# Reading a nanobody interface with a tail assembly chaperone

The target, a tail assembly chaperone or one domain of it: MAAKNATPYVHIVEIEGVEKKINLKPFGSVPSGVIRRNRKNPEEGMWEIFEWGAVSEADLAVFDELPLTEVEDLFTAWQEAGQVTVGE

The starting nanobody (VHH): QVQLQESGGGLVQPGGSLRLSCAASGTDRVLLDLGWYRQAPGKERELVASIALGIFTEYAESVEGRFTISRDNVKNTLYLQMNSLKPEDTAMYYCRDNLRGSWGQGTQVTVSS

Backbone model:
Amino acid sequence: MAAKNATPYVHIVEIEGVEKKINLKPFGSVPSGVIRRNRKNPEEGMWEIFEWGAVSEADLAVFDELPLTEVEDLFTAWQEAGQVTVGE
Amino acid sequence: QVQLQESGGGLVQPGGSLRLSCAASGTDRVLLDLGWYRQAPGKERELVASIALGIFTEYAESVEGRFTISRDNVKNTLYLQMNSLKPEDTAMYYCRDNLRGSWGQGTQVTVSS
């Protein structure tokens, strides 16, 4: 099966009037280890997903500037972009 | 402001099933970390189940294997499927946005023979 998660997801945000980018690994490629290590700690698992997803420290730095509502928007868009489209 | 509203409670016999719903309004965002809690008379409110990102789940030991938490992001609704109900499950059930600390009003579940 071809690797469908090779291309990073690019999220564009505006922070204080400046356009910035957050590059994230494809959501569908999340490692099983992130799930297993956090099986009894959902909140830590959630943040590890974002930490894993950031392609670089610079991407995580931009992520850290986001208010919670923007993190929610980011997750929604990221998850949606990473899903396999099977007939919609 | 995000508001949470539970529904689906009721009176059920032991061994029965109920599905609780928690509708989130005032936002169309997918809330990140949600949970179901319950409080029986004379007891502390306790975690029943939580779900983060729709991926990570945690269950109280007393309900594991019988209850299933899930989320429908399109409807912006959190669910709790409760199977094999016992009298000990009788409580007021609350939905919570765990990151914001916001609670719903609650829905009563009564399991009585």

The site is mostly helical. The target's I35, M46, I49, L68, V71 and F75 offer nonpolar surface, with P42 and the acidic E43, E72 and D73 alongside and a loop at R39 to N41. All three CDRs of the binder reach it. Residues are numbered sequentially along each chain, without an antibody numbering scheme.

Every structure and binding effect here is a computational prediction, not a measurement. Each step makes one or more swaps in the template, the best design so far.

## Step 1: T57K

Q: Is predicted binding stronger or weaker with T57K?

A: Neither; about equal. The binder's T57, in CDR2, only grazes the target's R39 and P42. Lysine also brushes the target's K40 but makes no firm contact, which probably explains the indifference. The template stays.

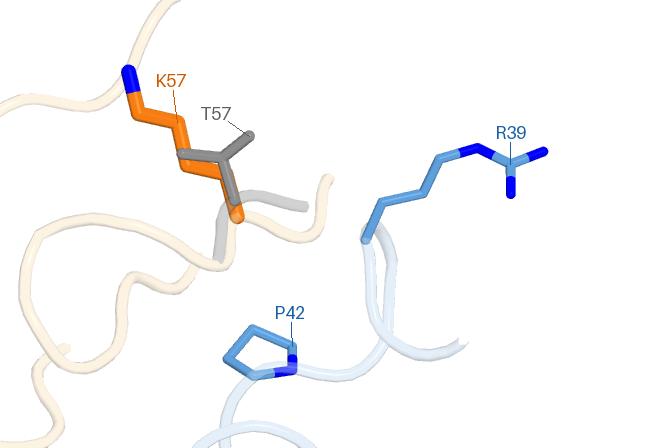
T57K near the target's R39 and P42, with the old side chain gray, the new one orange and target residues blue. Throughout, dashed lines are the polar contacts of just the one model drawn; the discussion ignores those that don't recur across predictions.

## Step 2: L32N, S50V, F56W

Q: Are L32N, S50V and F56W together tolerated without loss of predicted affinity?

A: No, much is lost, and the complex has no reliable pose. The binder's L32, in CDR1, had rested on the target's M46, V71, E72 and F75. In CDR2, S50 skimmed the target's P42, while F56 covered I35, N38, P42, G45, M46 and I49. Polar asparagine may suit the greasy patch poorly, or tryptophan may be too big, but the effects cannot be separated.

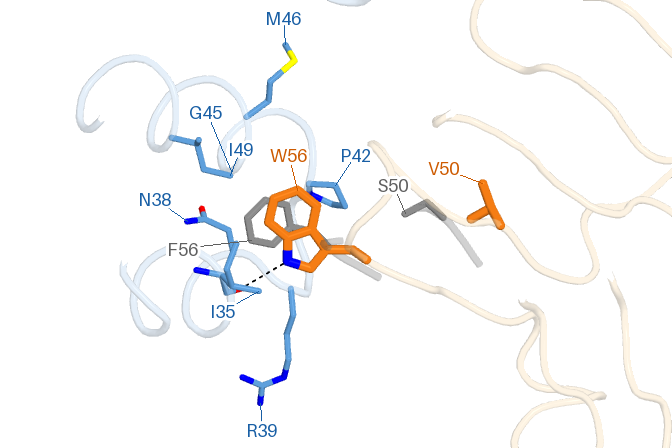
F56W and S50V with the target's I35, N38, P42, M46 and I49.

## Step 3: D33Y

Q: Would you expect D33Y to improve, impair or maintain binding?

A: It likely improves it. The binder's D33, in CDR1, holds a negative charge close to the target's E43. Tyrosine removes that charge and lies against the target's P42, E43 and M46, plausibly trading repulsion for packing. The binder's R29 stops packing on the target's D73 but keeps their salt bridge. D33Y enters the template.

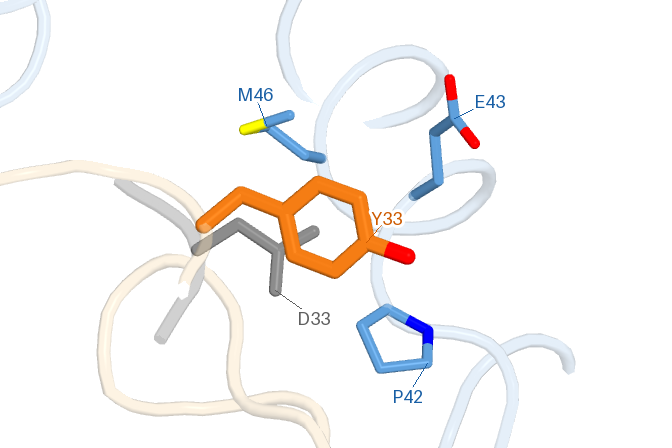
D33Y with the target's P42, E43 and M46.

## Step 4: R29L, L32A, L99K

Q: Do R29L, L32A and L99K improve predicted binding?

A: No, they make it far worse, leaving no dependable pose. The binder's R29, in CDR1, had touched the target's T69, E72 and D73, while L32 and CDR3's L99 both met the target's M46. Shrinking one leucine and charging the other could strip that methionine of nonpolar cover, though no single swap can be blamed.

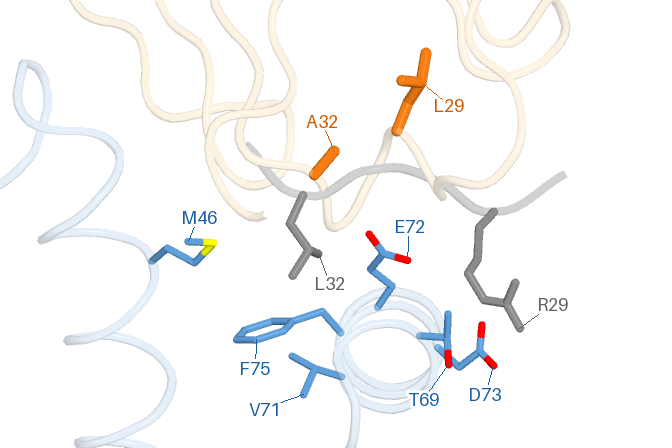
R29L and L32A, overlaid on the template's pose, with the target's M46, T69, E72, D73 and F75.

## Step 5: A52S

Q: Which word fits the A52S variant's predicted binding, stronger or weaker?

A: Weaker, by a lot. In CDR2, serine sits against the target's P42 just as alanine did, with no hydrogen bond for its hydroxyl across the interface. CDR1 contacts shift: the binder's R29 lets go of the target's T69 and E72, while L32 and Y33 gain contacts with E72, and V30 with T76. These exchanges do not clearly explain so large a drop.

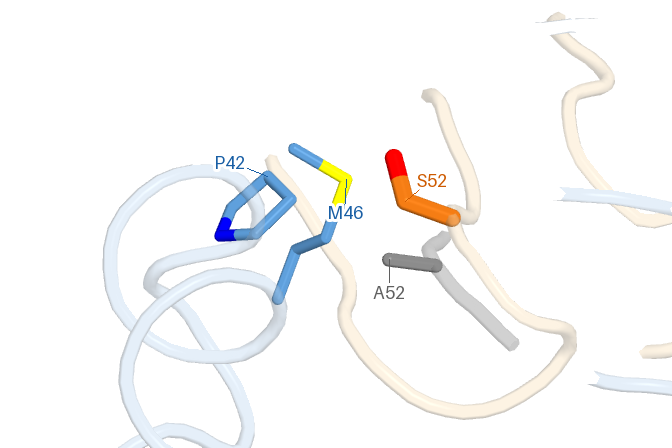
A52S with the target's P42 and M46.

## Step 6: L53F

Q: Is L53F tolerated without loss of predicted affinity?

A: No, affinity falls sharply. The binder's L53, in CDR2, lies on the target's M46 and F75 and makes a backbone hydrogen bond to Q79. Phenylalanine adds the target's I49 and F50 but loses that bond. The binder's I55 also leaves the target's F27, and R100 leaves L68. Perhaps the ring wedges in at its neighbours' expense: touching more residues need not mean fitting better.

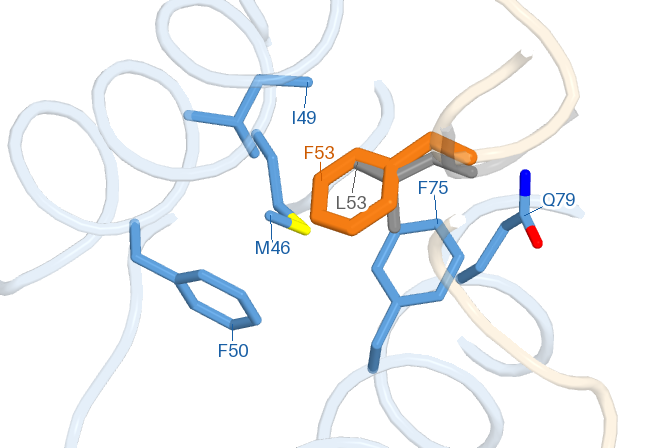
L53F with the target's M46, I49, F50, F75 and Q79.

## Step 7: R29K, T57I, N98D

Q: Are R29K, T57I and N98D expected to improve, impair or maintain binding?

A: They likely impair it badly. The binder's K29 keeps the salt bridge to the target's D73 but drops arginine's other contacts. I57 gains a backbone-to-backbone hydrogen bond with the target's R39, and CDR3 position 98 makes no lasting contact either way. Possibly more important, the binder's L32 comes off the target's M46, and Y33 off P42 and E43. Which swap causes that is unresolved.

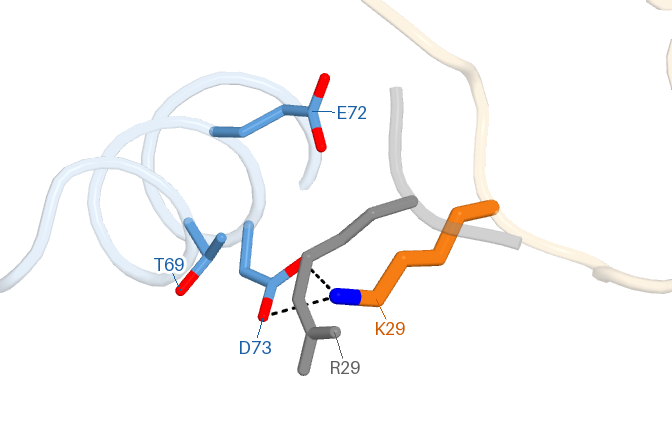
R29K with the target's T69, E72 and D73.

## Step 8: L31Y, L53H, R100K

Q: Do L31Y, L53H and R100K improve binding in the model?

A: No, it becomes much worse, with no trustworthy pose. The binder's L31, in CDR1, had only skirted the target's E72. Histidine puts a polar ring where L53 met the target's M46 and F75. Lysine keeps the charge of CDR3's R100, but may not reproduce its salt bridge to the target's E72 and packing on L68. Any of these could contribute.

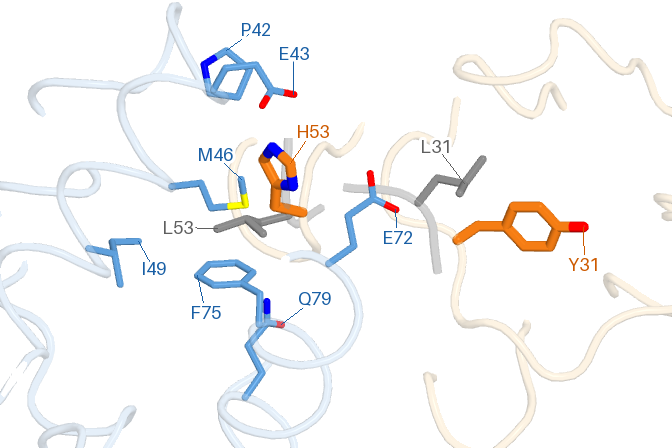
L53H and L31Y with the target's M46, I49, E72, F75 and Q79.

## Step 9: L32I

Q: Stronger or weaker: how does L32I leave predicted binding?

A: About equal. Isoleucine keeps leucine's contacts with the target's M46, E72 and F75 and adds a backbone hydrogen bond to E72. Small gains and losses elsewhere may cancel, and a nonpolar side chain of the same size appears to serve as well. The template keeps L32.

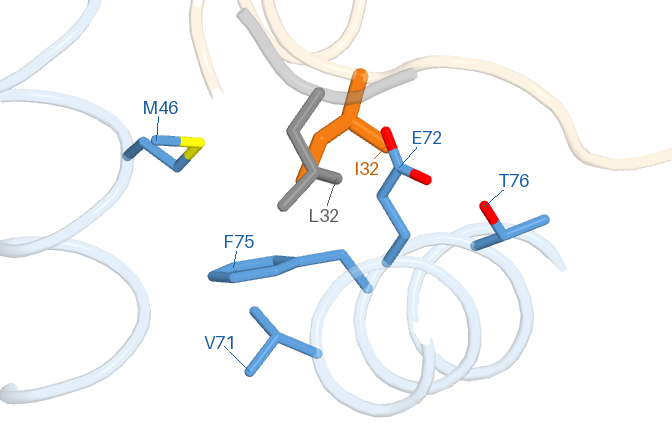
L32I with the target's M46, V71, E72, F75 and T76.

## Step 10: V30P, A52S, T57K

Q: Are V30P, A52S and T57K tolerated without loss of predicted affinity?

A: Yes, and affinity even improves. In CDR1, the binder's P30 settles against the target's T76, which valine hardly reached. S52 now forms a hydrogen bond to the backbone of the target's P42, while K57 stays peripheral.

Recall that A52S alone was strongly unfavorable, and T57K was neutral in the starting design. Proline may stiffen CDR1 into a pose that lets serine use its hydroxyl, but V30P is never tested alone, so the credit goes to the combination. All three enter the template.

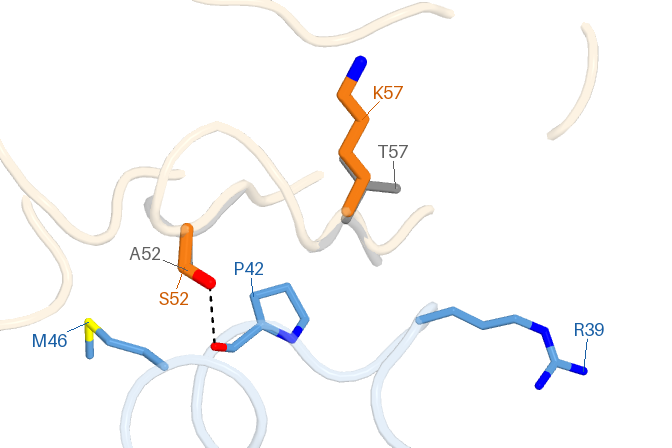
T57K and A52S with the target's R39, P42 and M46.

## Step 11: S52N

Q: What is your estimate for S52N: improved, impaired or maintained binding?

A: Likely impaired, severely, and no convincing pose emerges. The binder's S52 had pressed against the target's P42 and bonded to its backbone. Asparagine can also donate a hydrogen bond, but its larger amide may not fit at such close range.

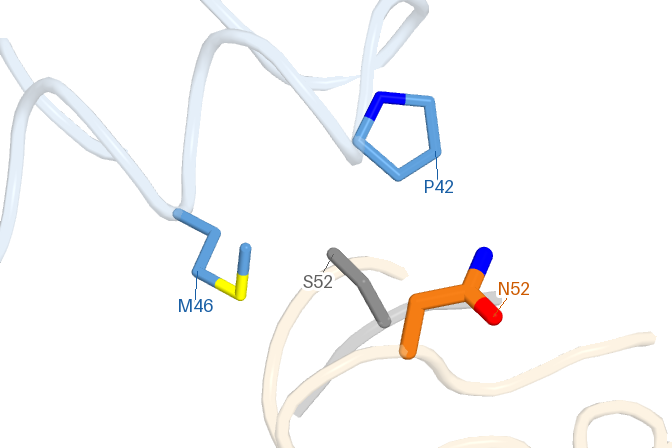
S52N with the target's P42 and M46.

## Step 12: Y33S, K57I, R100Y

Q: Do Y33S, K57I and R100Y improve predicted binding?

A: No, it is far worse, and the pose becomes uncertain. Serine lacks the ring that the binder's Y33 laid over the target's P42, E43 and M46, and tyrosine cannot replace R100's salt bridge to the target's E72. Those seem likelier causes than the swap at lightly engaged position 57, but none is isolated.

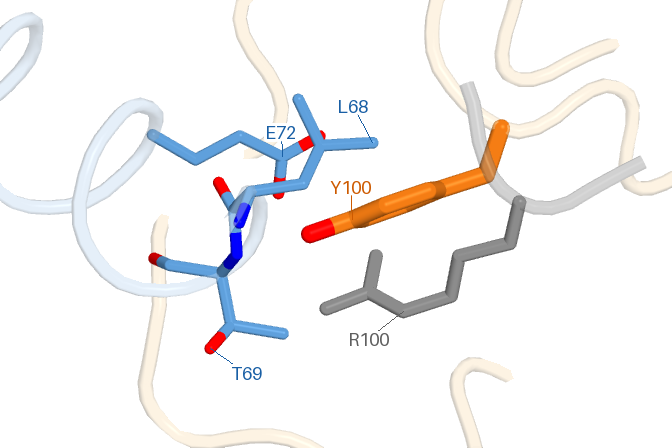
R100Y with the target's L68, T69 and E72.

## Step 13: L32Y

Q: Is the L32Y variant predicted to bind more strongly or more weakly?

A: More weakly. Tyrosine keeps the target's E72 and F75 and gains packing and a hydrogen bond at T76, but gives up M46 and V71. The binder's L99 loses the target's M46 too. New contacts at the rim apparently fail to repay the lost nonpolar cover at the centre.

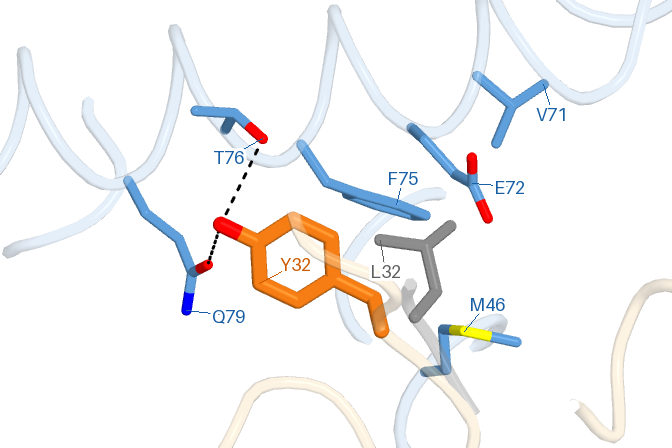
L32Y with the target's M46, V71, E72, F75 and T76.

## Step 14: S52Q

Q: Is S52Q tolerated without loss of predicted affinity?

A: No, the loss is large, and the model cannot place the binder reliably. Glutamine is longer still than asparagine, which supports the inference that the spot where serine bonds to the target's P42 has little spare room.

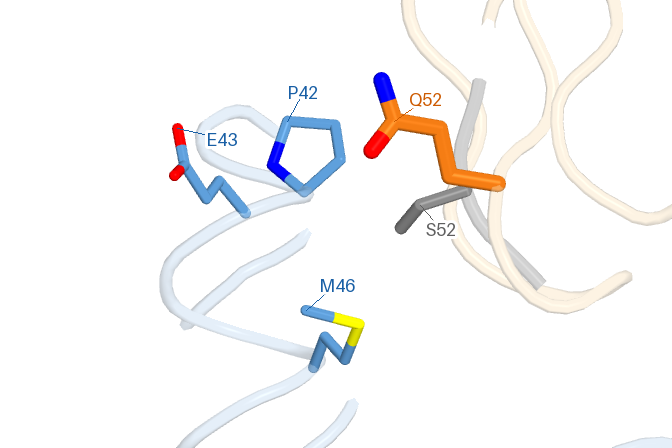
S52Q with the target's P42, E43 and M46.

## Step 15: L31I, S52K, R100Y

Q: Should we expect L31I, S52K and R100Y to improve, impair or maintain binding?

A: They likely impair it greatly, with no settled pose. The binder's L31 had little contact to lose. Lysine, however, puts a long chain beside the target's P42, and R100Y again removes the charge paired with the target's E72. Crowding at 52 would fit the earlier steps, though this one cannot prove it.

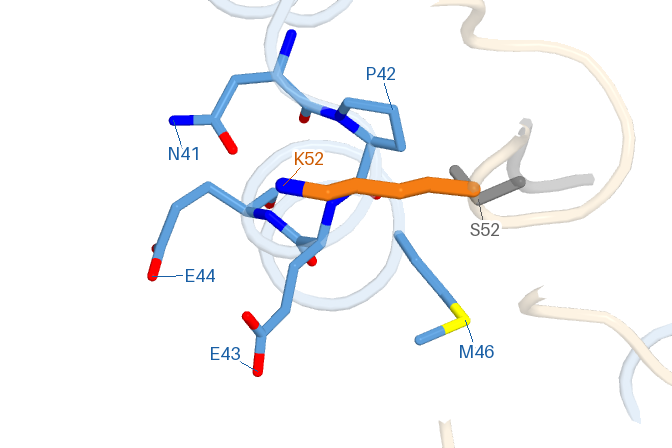
S52K, overlaid on the template's pose, with the target's N41, P42, E43, E44 and M46.

## Step 16: Y33F

Q: Does Y33F improve predicted binding?

A: No, it makes it far worse, and no credible pose remains. The binder's Y33 had packed against the target's P42, E43 and M46, and phenylalanine lacks only its hydroxyl. That group may suit the polar surroundings of E43, but it shows no hydrogen bond to the target, so the contacts leave the drop unexplained.

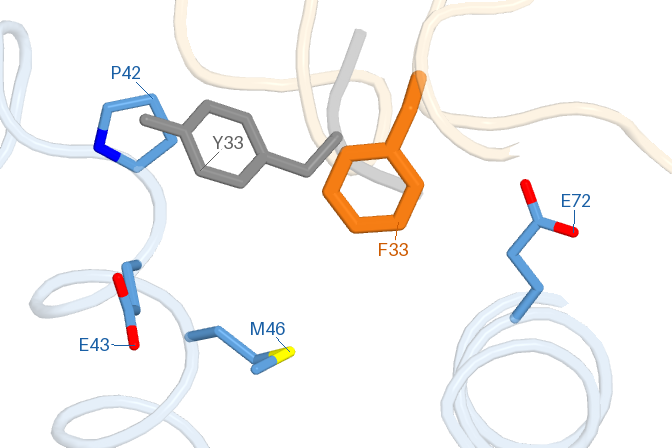
Y33F with the target's P42, E43, M46 and E72.

## Step 17: R29G

Q: Pick the word for the R29G variant's predicted binding: stronger or weaker?

A: Stronger. The binder gives up R29's salt bridge to the target's D73, its hydrogen bond to the T69 backbone and its packing on E72, and glycine makes no lasting contact. The binder's P30 also leaves the target's T76, I55 leaves F27, and L53 loses its bond to Q79. In return, L53 reaches the target's I49, and L99 reaches W47.

A more flexible CDR1 may let the nonpolar centre seat better. The losses in steps 4 and 7, then, cannot simply be blamed on removing arginine's contacts. R29G enters the template.

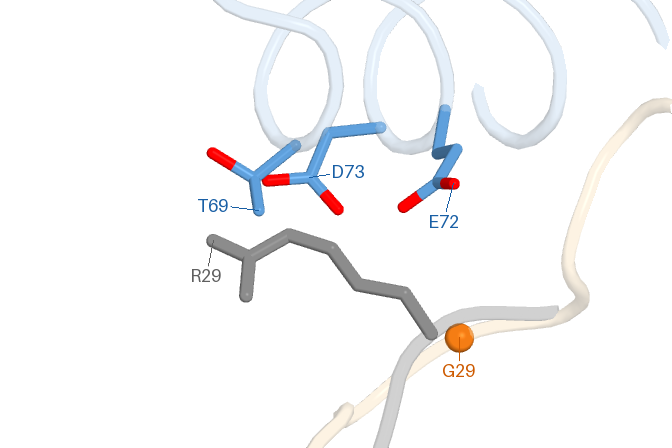
R29G with the target's T69, E72 and D73.

## The resulting design

The best design overall: QVQLQESGGGLVQPGGSLRLSCAASGTDGPLLYLGWYRQAPGKERELVASISLGIFKEYAESVEGRFTISRDNVKNTLYLQMNSLKPEDTAMYYCRDNLRGSWGQGTQVTVSS

It carries R29G, V30P, D33Y, A52S and T57K. Its predicted binding is far better than the start's, and its interface is modelled with confidence.

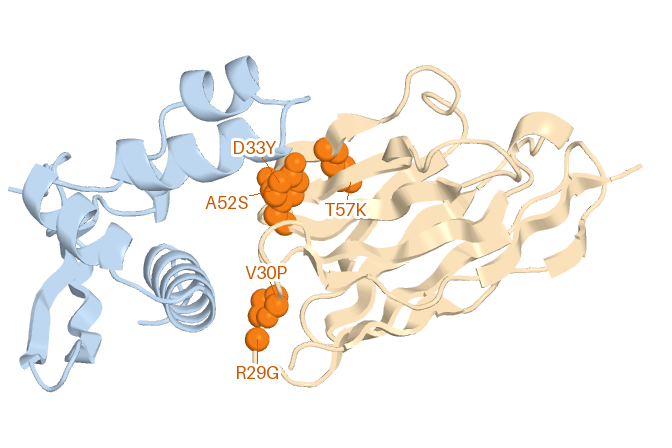
The whole final complex, target pale blue and binder pale orange, with side chains that differ from the start as orange spheres.

## What this target wants

The predictions favor nonpolar cover around the target's M46, I49 and F75, supplied by the binder's L32, L53, F56 and L99. Position 32 takes leucine or isoleucine, and 53 prefers leucine to phenylalanine. F56 and L99 are never swapped alone, so their case rests mainly on contacts.

Over the target's P42 and E43, they favor tyrosine at binder position 33 and a small residue at 52, with serine helpful only in the company of P30 and K57. At the edges, the binder's R100 pairs with the target's E72, and framework E64 with K40, though neither pair is tested separately. Position 29 does better with glycine than with a salt-bridging arginine.

The predictions argue against aspartate or phenylalanine at 33, anything larger than serine at 52, and aromatic rings at 32 or 53, even when they bring new contacts.